Biochemist: A tryptophan, set in a loop rich in glycine and alanine, stands out at this site on a GAF domain-containing protein from Pelagicoccus.

The target reads: MNENYLPTDSSVLNDPKRLEAIANLGLFSEEVRKSLDGITERAAVRFNLPVSLVTAVLHDTQFFVSSYGLEAGWLADARGTPIEWSFCRFAVEERREFVVGVPGAEERVRGNPLVTEGLIGCYAGVPLISTSGNALGTLCVIGPKVRVFAEDEIQELKRLGEMAVREIERLAQLGN

The starting antibody Fv reads: VH: EVQLVESGGGLVQPGGSLRLSCAASGFTSFLNAFHWVRQAPGKGLEWVAAISVYSGSTYYADSVKGRFTISADTSKNTAYLQMNSLRAEDTAVYYCSRYDYAEMTAVWGQGTLVTVSS VL: DIQMTQSPSSLSASVGDRVTITCRASQDIRNSLAWYQQKPGKAPKLLIYSASRLASGVPSRFSGSRSGTDFTLTISSLQPEDFATYYCQQSNSYPYTFGQGTKVEIK

This is the structural model for those sequences.
Amino acid sequence: MNENYLPTDSSVLNDPKRLEAIANLGLFSEEVRKSLDGITERAAVRFNLPVSLVTAVLHDTQFFVSSYGLEAGWLADARGTPIEWSFCRFAVEERREFVVGVPGAEERVRGNPLVTEGLIGCYAGVPLISTSGNALGTLCVIGPKVRVFAEDEIQELKRLGEMAVREIERLAQLGN
Amino acid sequence: EVQLVESGGGLVQPGGSLRLSCAASGFTSFLNAFHWVRQAPGKGLEWVAAISVYSGSTYYADSVKGRFTISADTSKNTAYLQMNSLRAEDTAVYYCSRYDYAEMTAVWGQGTLVTVSS
Amino acid sequence: DIQMTQSPSSLSASVGDRVTITCRASQDIRNSLAWYQQKPGKAPKLLIYSASRLASGVPSRFSGSRSGTDFTLTISSLQPEDFATYYCQQSNSYPYTFGQGTKVEIK
């Protein structure tokens, strides 16, 4: 990150109840990943975009719980990013969709290395809200070109996000 | 137009060296990896090497490790394959390839022939 | 290394036939599977990426599917321009690996 991209002090990201809820859901298991892979594939296909992710947004990192369209390479090696590169953090902090059709025009992300290096040209993400009210992360779609996202597309992404939460919580209950 | 152009192929004796170039133009993402893939006459495709432009990490097929070195010059949007200690079994058409995420496709050059023969 | 086992190695078919080609990965590769078409003297052409997605400009008679580690390329009605060699490739992890190829010939 460049030194002028100041970190946002976020009580939401650092909330101990939220972080404990994420830890207790077993999000890092192979079983959760496999269950969510159908949802990330469906999102990428529905939007005709190359990438879809389910992310867990921690206080200092974001973790890729499920990914569609990422190839072996720099992102796959890390299994996530520092929080400073996260678009998903904004959906989590605000507890509503974060939709960026033109990242160069969005102040919060235009200096982001993923934007300046040409990897994110559009983004739409919806927060994954648990039944206990904790924002865990996002379901998102990513493409390399600017794009307008229609309201009905965002509503479909929200429905897919709700399915993802139901699968996460179902699997956590089975592990108990 | 998105394009990859290979150059540097030719005839070389066993034990010799050769350097291939892959010049890229028209890509909108600058971090996509470069890949080298080869095809021996009458044979299938064999992945050879890749370089991640973002991280600088390099990867090689076992058949070429220690003999081939992939590199990139980001200022010229060009990748190179330095091939040392060449063997007859390295005879192939060498293709350069990159993913084009903007068009949701892979782009290939037309290939450059390397012949290793005494 | 991930082995990609492609079958058949060759087949003969007529224009209008439905053709299927299969690829099996030696371990889980998620959806990181591509199908390529190659004609003699030409570079490979991407047909299918991410197991089931059509690449730009590829006719809808081509389709890809996945069941676990088994992947299938289908040509629903073979055309004269489809006589070629087809390869699968995994891109889940380095080293990337190709299947052995399937040559589709005129019957």

Structural biologist: Every structure and binding verdict here comes from computation, not measurement. That tryptophan is the target's Trp74. Antibody residues are labelled heavy or light and numbered sequentially along each chain; unlabelled residues are the target's.

Biochemist: The first round changes heavy tyrosine 101 to valine and light tyrosine 96 to lysine. Heavy Tyr101, in CDR-H3, rests against Pro50 and Pro144, while light Tyr96 grazes Glu71. What happens?

Structural biologist: The pair is predicted to diminish binding sharply against the baseline, our best design so far. No reliable pose emerges. Valine may be too short to reach the prolines, but either mutation could be responsible.

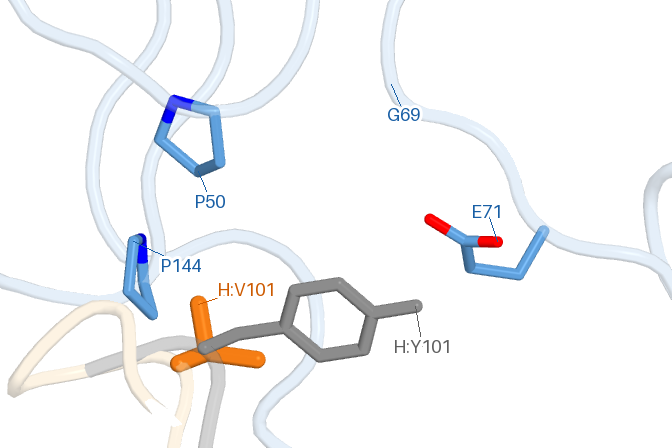
Heavy tyrosine 101 to valine, overlaid on the earlier pose near Pro50 and Pro144, with the old side chain gray, the new orange and target residues blue. Throughout, dashed lines are the polar contacts of just the one model drawn; some don't hold up in repeat predictions, and the text doesn't count them.

Biochemist: What about light arginine 53 to leucine with light serine 91 to alanine? The CDR-L2 arginine touches Val45 and hydrogen-bonds to Asn48 and the Leu49 backbone; the serine lies against Glu71.

Structural biologist: They are predicted to be severely damaging. Leucine settles against Pro50 and Tyr68, and alanine hardly reaches Glu71. The added hydrophobic contact probably cannot repay the lost hydrogen bonds.

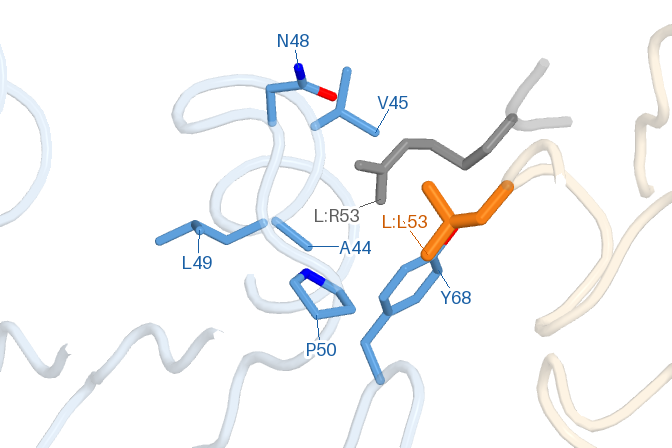
Light arginine 53 to leucine, beside Asn48, Leu49, Pro50 and Tyr68.

Biochemist: Take heavy tyrosine 59 to lysine and heavy alanine 102 to arginine. The CDR-H2 tyrosine hydrogen-bonds to Asp77, and the alanine skims Pro144 and Lys145.

Structural biologist: This is predicted to be tolerated, with no clear change, so the baseline stands. Lysine only brushes Asp77, while arginine hydrogen-bonds to the Pro144 backbone and leans on Lys145. Loss and gain may cancel.

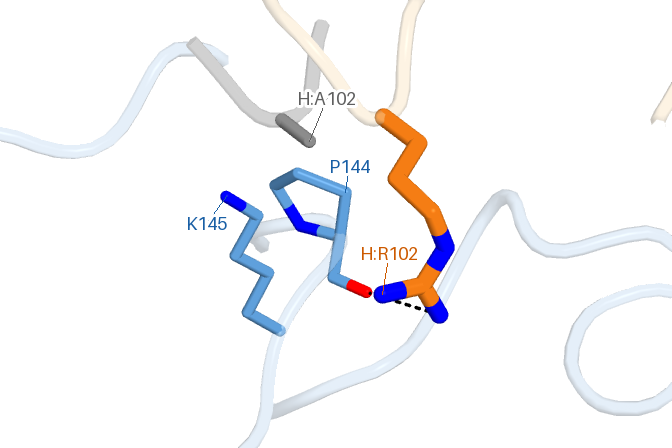
Heavy alanine 102 to arginine, with Pro144 and Lys145.

Biochemist: And heavy tyrosine 101 to arginine with heavy alanine 102 to leucine, replacing the ring on the prolines and its lightly touching neighbour?

Structural biologist: That is predicted to diminish binding greatly, and the pose becomes too uncertain to read. A charged side chain may suit that nonpolar patch poorly, though leucine could contribute.

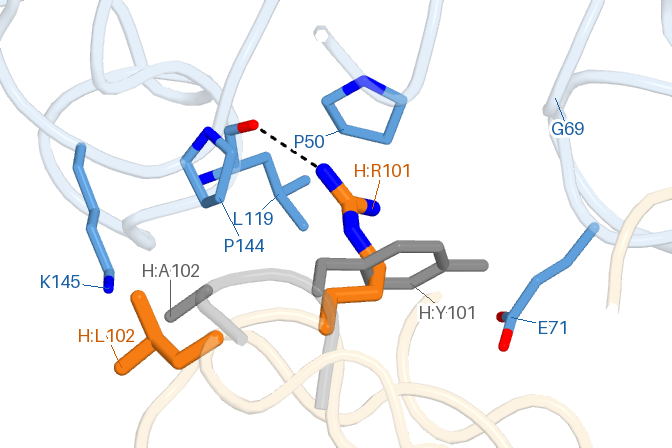
Heavy tyrosine 101 to arginine and heavy alanine 102 to leucine, near Pro50, Pro144 and Lys145.

Biochemist: Next come light serine 52 to asparagine and light serine 91 to tyrosine. The former scarcely meets Glu41; the latter contacts Glu71.

Structural biologist: Together they are predicted to be damaging. Both replacements keep the same partners, and light Arg30 gains salt bridges to Asp37 and Glu71, so the contacts leave the decline unexplained.

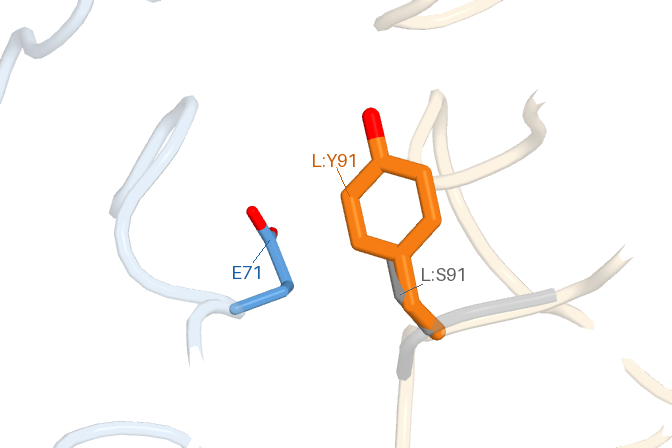
Light serine 91 to tyrosine, beside Glu71.

Biochemist: How about heavy tyrosine 101 to methionine with light serine 50 to isoleucine? The tyrosine covers the prolines, and the serine sits against Tyr68, making a backbone hydrogen bond.

Structural biologist: The combination is predicted to be highly damaging, leaving no trustworthy pose. Flexible methionine may substitute poorly for a ring, or branched isoleucine may crowd Tyr68.

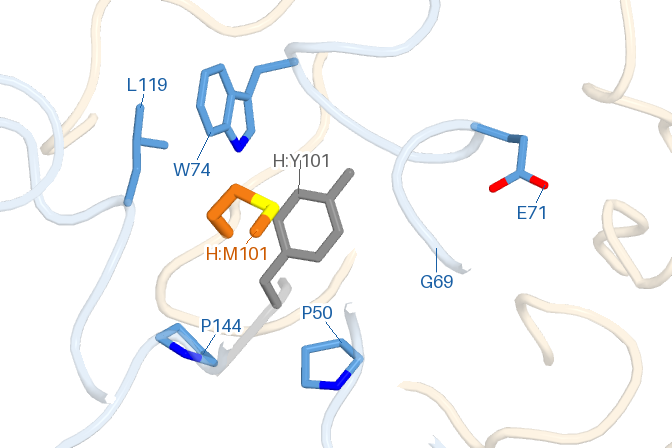
Heavy tyrosine 101 to methionine, near Pro50, Trp74, Leu119 and Pro144.

Biochemist: Suppose we combine light asparagine 31 to arginine with light serine 91 to tyrosine. The CDR-L1 asparagine hydrogen-bonds to Glu41 and touches Tyr68; the serine touches Glu71.

Structural biologist: That is predicted to diminish binding steeply. Arginine forms a salt bridge with Glu41, light Arg30 forms one with Asp37, and tyrosine stays against Glu71. These attractive-looking contacts do not account for the loss.

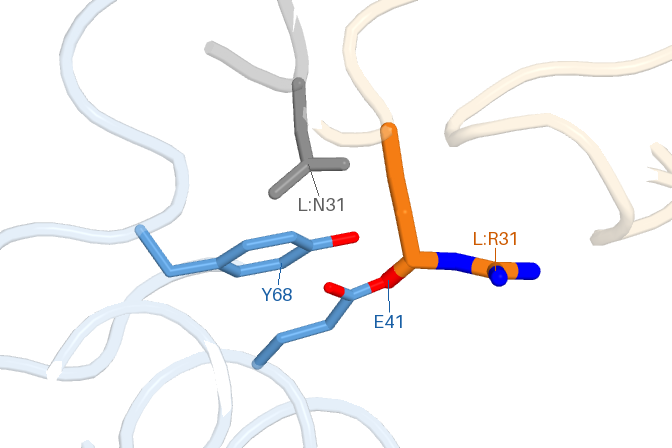
Light asparagine 31 to arginine, with Glu41 and Tyr68.

Biochemist: What of heavy tyrosine 59 to isoleucine and heavy tyrosine 101 to phenylalanine, which currently engage Asp77 and the prolines, respectively?

Structural biologist: These are predicted to be very damaging. Phenylalanine keeps both prolines and adds Val51, but isoleucine lets go of Asp77, and light Arg53 loses its bond to the Leu49 backbone. The polar losses seem the likelier cause.

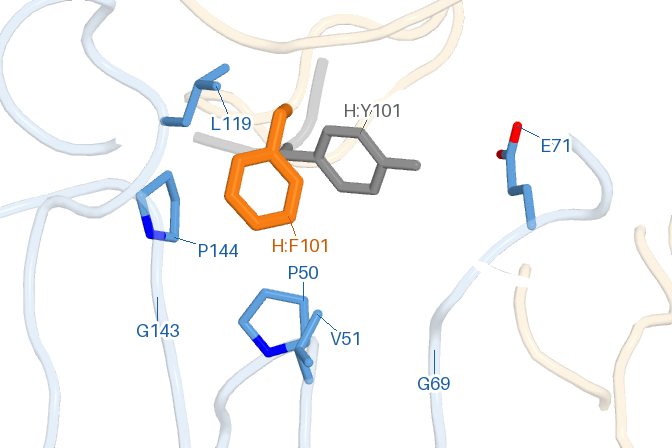
Heavy tyrosine 101 to phenylalanine, among Pro50, Val51 and Pro144.

Biochemist: Now pair heavy tyrosine 101 to phenylalanine, at the prolines, with light asparagine 31 to histidine, at Glu41 and Tyr68.

Structural biologist: This pairing is predicted to boost binding, and it becomes the baseline. Phenylalanine nestles among Pro50, Val51, Leu119, Gly143 and Pro144; histidine keeps Tyr68 but gives up Glu41. Shedding the hydroxyl plausibly suits that nonpolar pocket, although the credit cannot be divided. The result also casts suspicion on heavy Ile59 in the previous round.

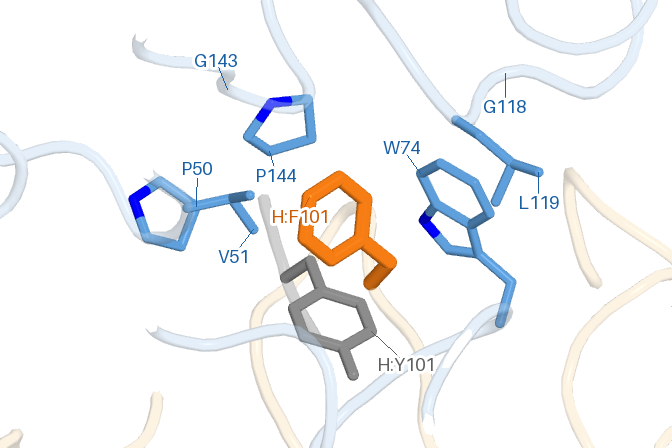
Heavy tyrosine 101 to phenylalanine, surrounded by Pro50, Val51, Leu119, Gly143 and Pro144.

Biochemist: From there, what do heavy serine 57 to asparagine and heavy tyrosine 99 to tryptophan do? The serine grazes Asp77, and the CDR-H3 tyrosine rests on Ala72.

Structural biologist: They are predicted to be advantageous, and both carry forward. Asparagine remains marginal at Asp77, while tryptophan spans Ala72 and Gly73. Such small target residues may let a broad ring lie close to the backbone.

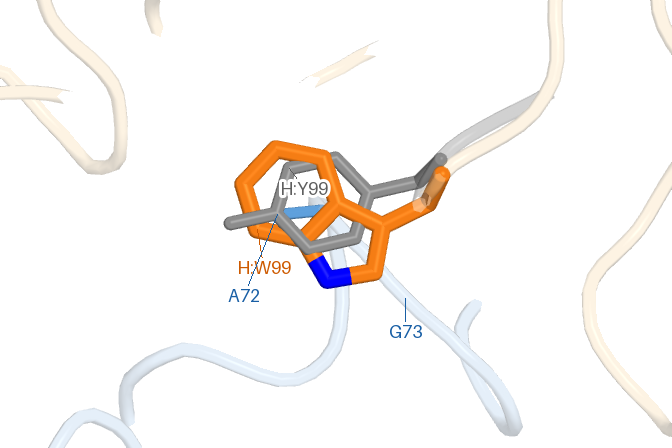
Heavy tyrosine 99 to tryptophan, over Ala72 and Gly73.

Biochemist: Consider heavy leucine 31 to tyrosine and heavy phenylalanine 101 to isoleucine. The CDR-H1 leucine contacts Glu117 and Leu119, and the phenylalanine occupies the proline pocket.

Structural biologist: The two are predicted to diminish binding. Tyrosine contacts Trp74 and Trp85 instead, isoleucine retains only Leu119, and heavy Glu103 loses its salt bridge to Lys145. An underfilled pocket is a reasonable explanation.

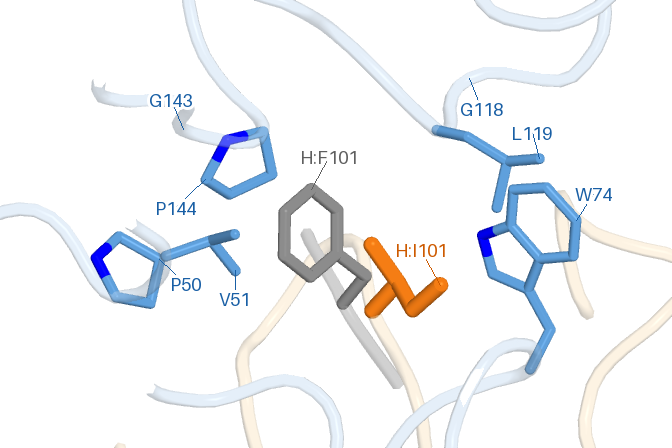
Heavy phenylalanine 101 to isoleucine, near Pro50, Val51, Leu119 and Pro144.

Biochemist: And heavy phenylalanine 30 to serine with heavy valine 53 to glycine? The phenylalanine lies against Glu117, their backbones hydrogen-bonded; the valine has no lasting target contact.

Structural biologist: These mutations are predicted to boost binding and join the baseline. Serine keeps a backbone bond to Glu117 and adds a side-chain one. Heavy Ser29 now bonds there too, and heavy Leu31 reaches Trp85. Hydroxyls probably suit that carboxylate better than a ring does, though glycine, still out of contact, might help the loops settle.

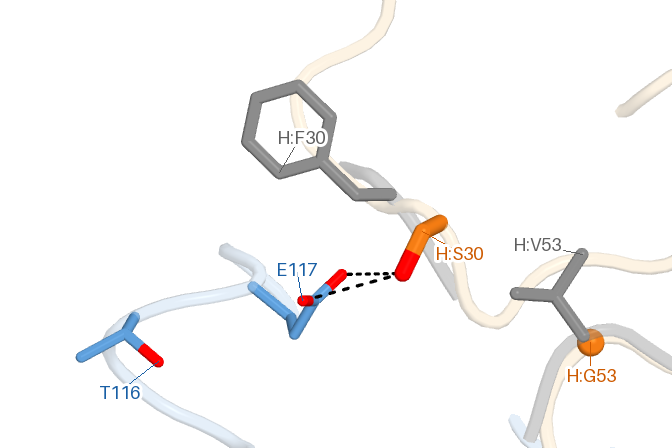
Heavy phenylalanine 30 to serine and heavy valine 53 to glycine, with Thr116 and Glu117.

Biochemist: Then heavy tyrosine 59 to aspartate with light arginine 53 to leucine? The tyrosine touches and hydrogen-bonds to Asp77; the arginine now bonds to Asn48, Tyr68 and the Leu49 backbone.

Structural biologist: That round is predicted to be deeply damaging. Aspartate has no stable contact, leucine merely rests on Tyr68, and heavy Asn32 and heavy Phe101 both lose Trp74. Repulsion from Asp77 may compound the loss of the arginine's hydrogen bonds.

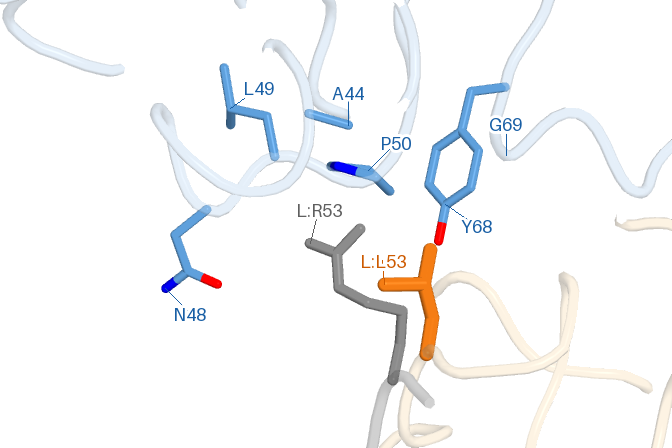
Light arginine 53 to leucine, beside Asn48, Leu49 and Tyr68.

Biochemist: What follows from heavy asparagine 57 to serine and light histidine 31 to arginine? The asparagine skims Asp77. In this baseline, the histidine lies against Tyr68 and hydrogen-bonds to Glu71 and the Gly69 backbone.

Structural biologist: The change is predicted to diminish binding drastically. Serine still skims Asp77. Arginine keeps Tyr68, forms a salt bridge with Glu41 and bonds to the Asp37 and Ser67 backbones, but abandons Gly69 and Glu71. Heavy Phe101 also loses Trp74. Reaching for Glu41 may shift the antibody unfavorably, which would fit the earlier arginine here.

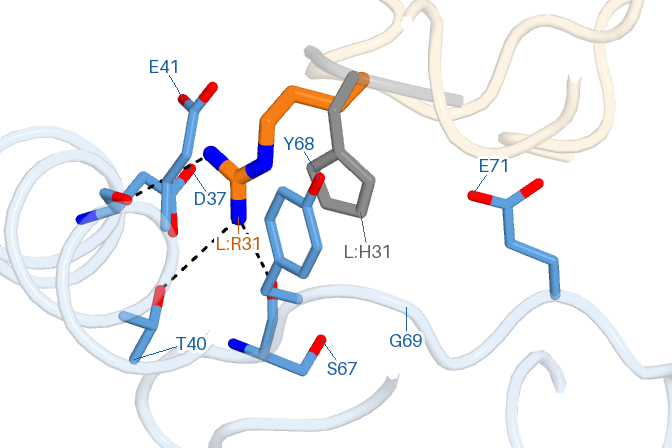
Light histidine 31 to arginine, among Asp37, Glu41, Ser67, Tyr68, Gly69 and Glu71.

Biochemist: Take heavy tyrosine 59 to phenylalanine and heavy phenylalanine 101 to histidine. The first bonds to Asp77; the second fills the pocket, now including Gly73 and Trp74.

Structural biologist: Those swaps are predicted to be damaging. Heavy Phe59 touches Asp77 but cannot hydrogen-bond to it. Histidine contacts only Leu119, bonding to its backbone, and the Lys145 salt bridge disappears. A smaller, polar ring probably fits the pocket less well.

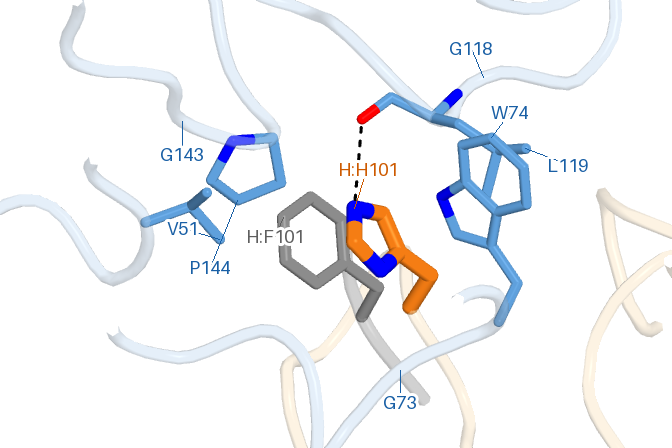
Heavy phenylalanine 101 to histidine, near Val51, Trp74, Leu119 and Pro144.

Biochemist: How do heavy phenylalanine 101 to isoleucine and light histidine 31 to tyrosine fare? One fills the pocket; the other holds Tyr68, Gly69 and Glu71.

Structural biologist: They are predicted to diminish binding. Isoleucine keeps only Trp74, and the Lys145 salt bridge goes again. Tyrosine touches Glu71, but its hydrogen bonds go to the Ser67 and Tyr68 backbones. Lost pocket packing is the likely common thread with the earlier isoleucine here.

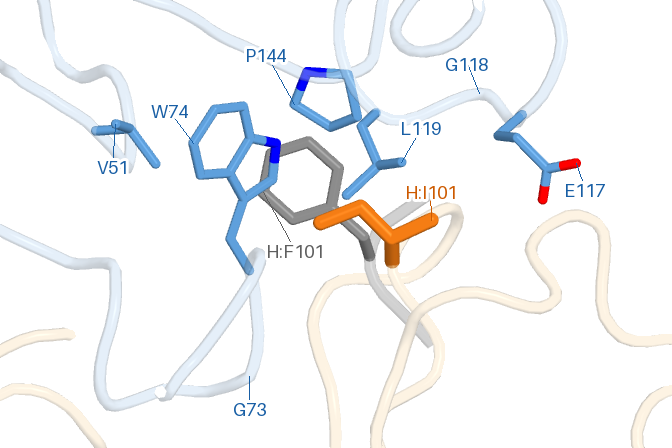
Heavy phenylalanine 101 to isoleucine, near Val51, Gly73, Trp74, Leu119 and Pro144.

Biochemist: Which design comes out best overall?

Structural biologist: The one carrying heavy Ser30, Gly53, Asn57, Trp99 and Phe101, plus light His31. It has a confidently modelled interface and is predicted to boost binding greatly over the start.

Its sequence is: VH: EVQLVESGGGLVQPGGSLRLSCAASGFTSSLNAFHWVRQAPGKGLEWVAAISGYSGNTYYADSVKGRFTISADTSKNTAYLQMNSLRAEDTAVYYCSRWDFAEMTAVWGQGTLVTVSS VL: DIQMTQSPSSLSASVGDRVTITCRASQDIRHSLAWYQQKPGKAPKLLIYSASRLASGVPSRFSGSRSGTDFTLTISSLQPEDFATYYCQQSNSYPYTFGQGTKVEIK

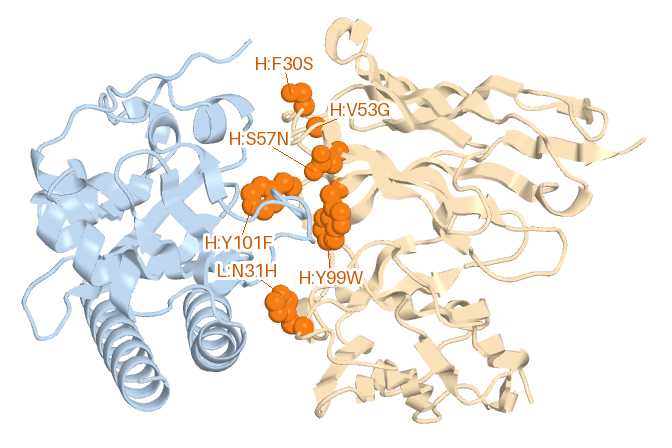
The final complex, with the target pale blue, the antibody pale orange and side chains that differ from the start as orange spheres.

Biochemist: So what does this target want from a binder?

Structural biologist: Mutations came in pairs, so individual preferences are inferred. The predictions favor nonpolar packing ringed by hydrogen bonds. Centrally, they favor phenylalanine at heavy 101 among Pro50, Val51, Trp74, Leu119 and Pro144, a broad ring at heavy 99 over Ala72 and Gly73, and leucine at heavy 31 against Trp85 and Leu119.

Around that core, they favor small hydroxyls at heavy 29 and 30 for Glu117, tyrosine at heavy 59 for Asp77, and glutamate at heavy 103 for Lys145. Histidine at light 31 and serine at light 91 suit Glu71, while arginine at light 53 supplies bonds to Asn48, Leu49 and Tyr68.

They disfavor aliphatic, charged or small polar side chains at heavy 101, nonpolar or acidic ones at heavy 59, leucine at light 53 and tyrosine at light 91. They also argue against arginine at light 31, however inviting its salt bridge to Glu41 looks.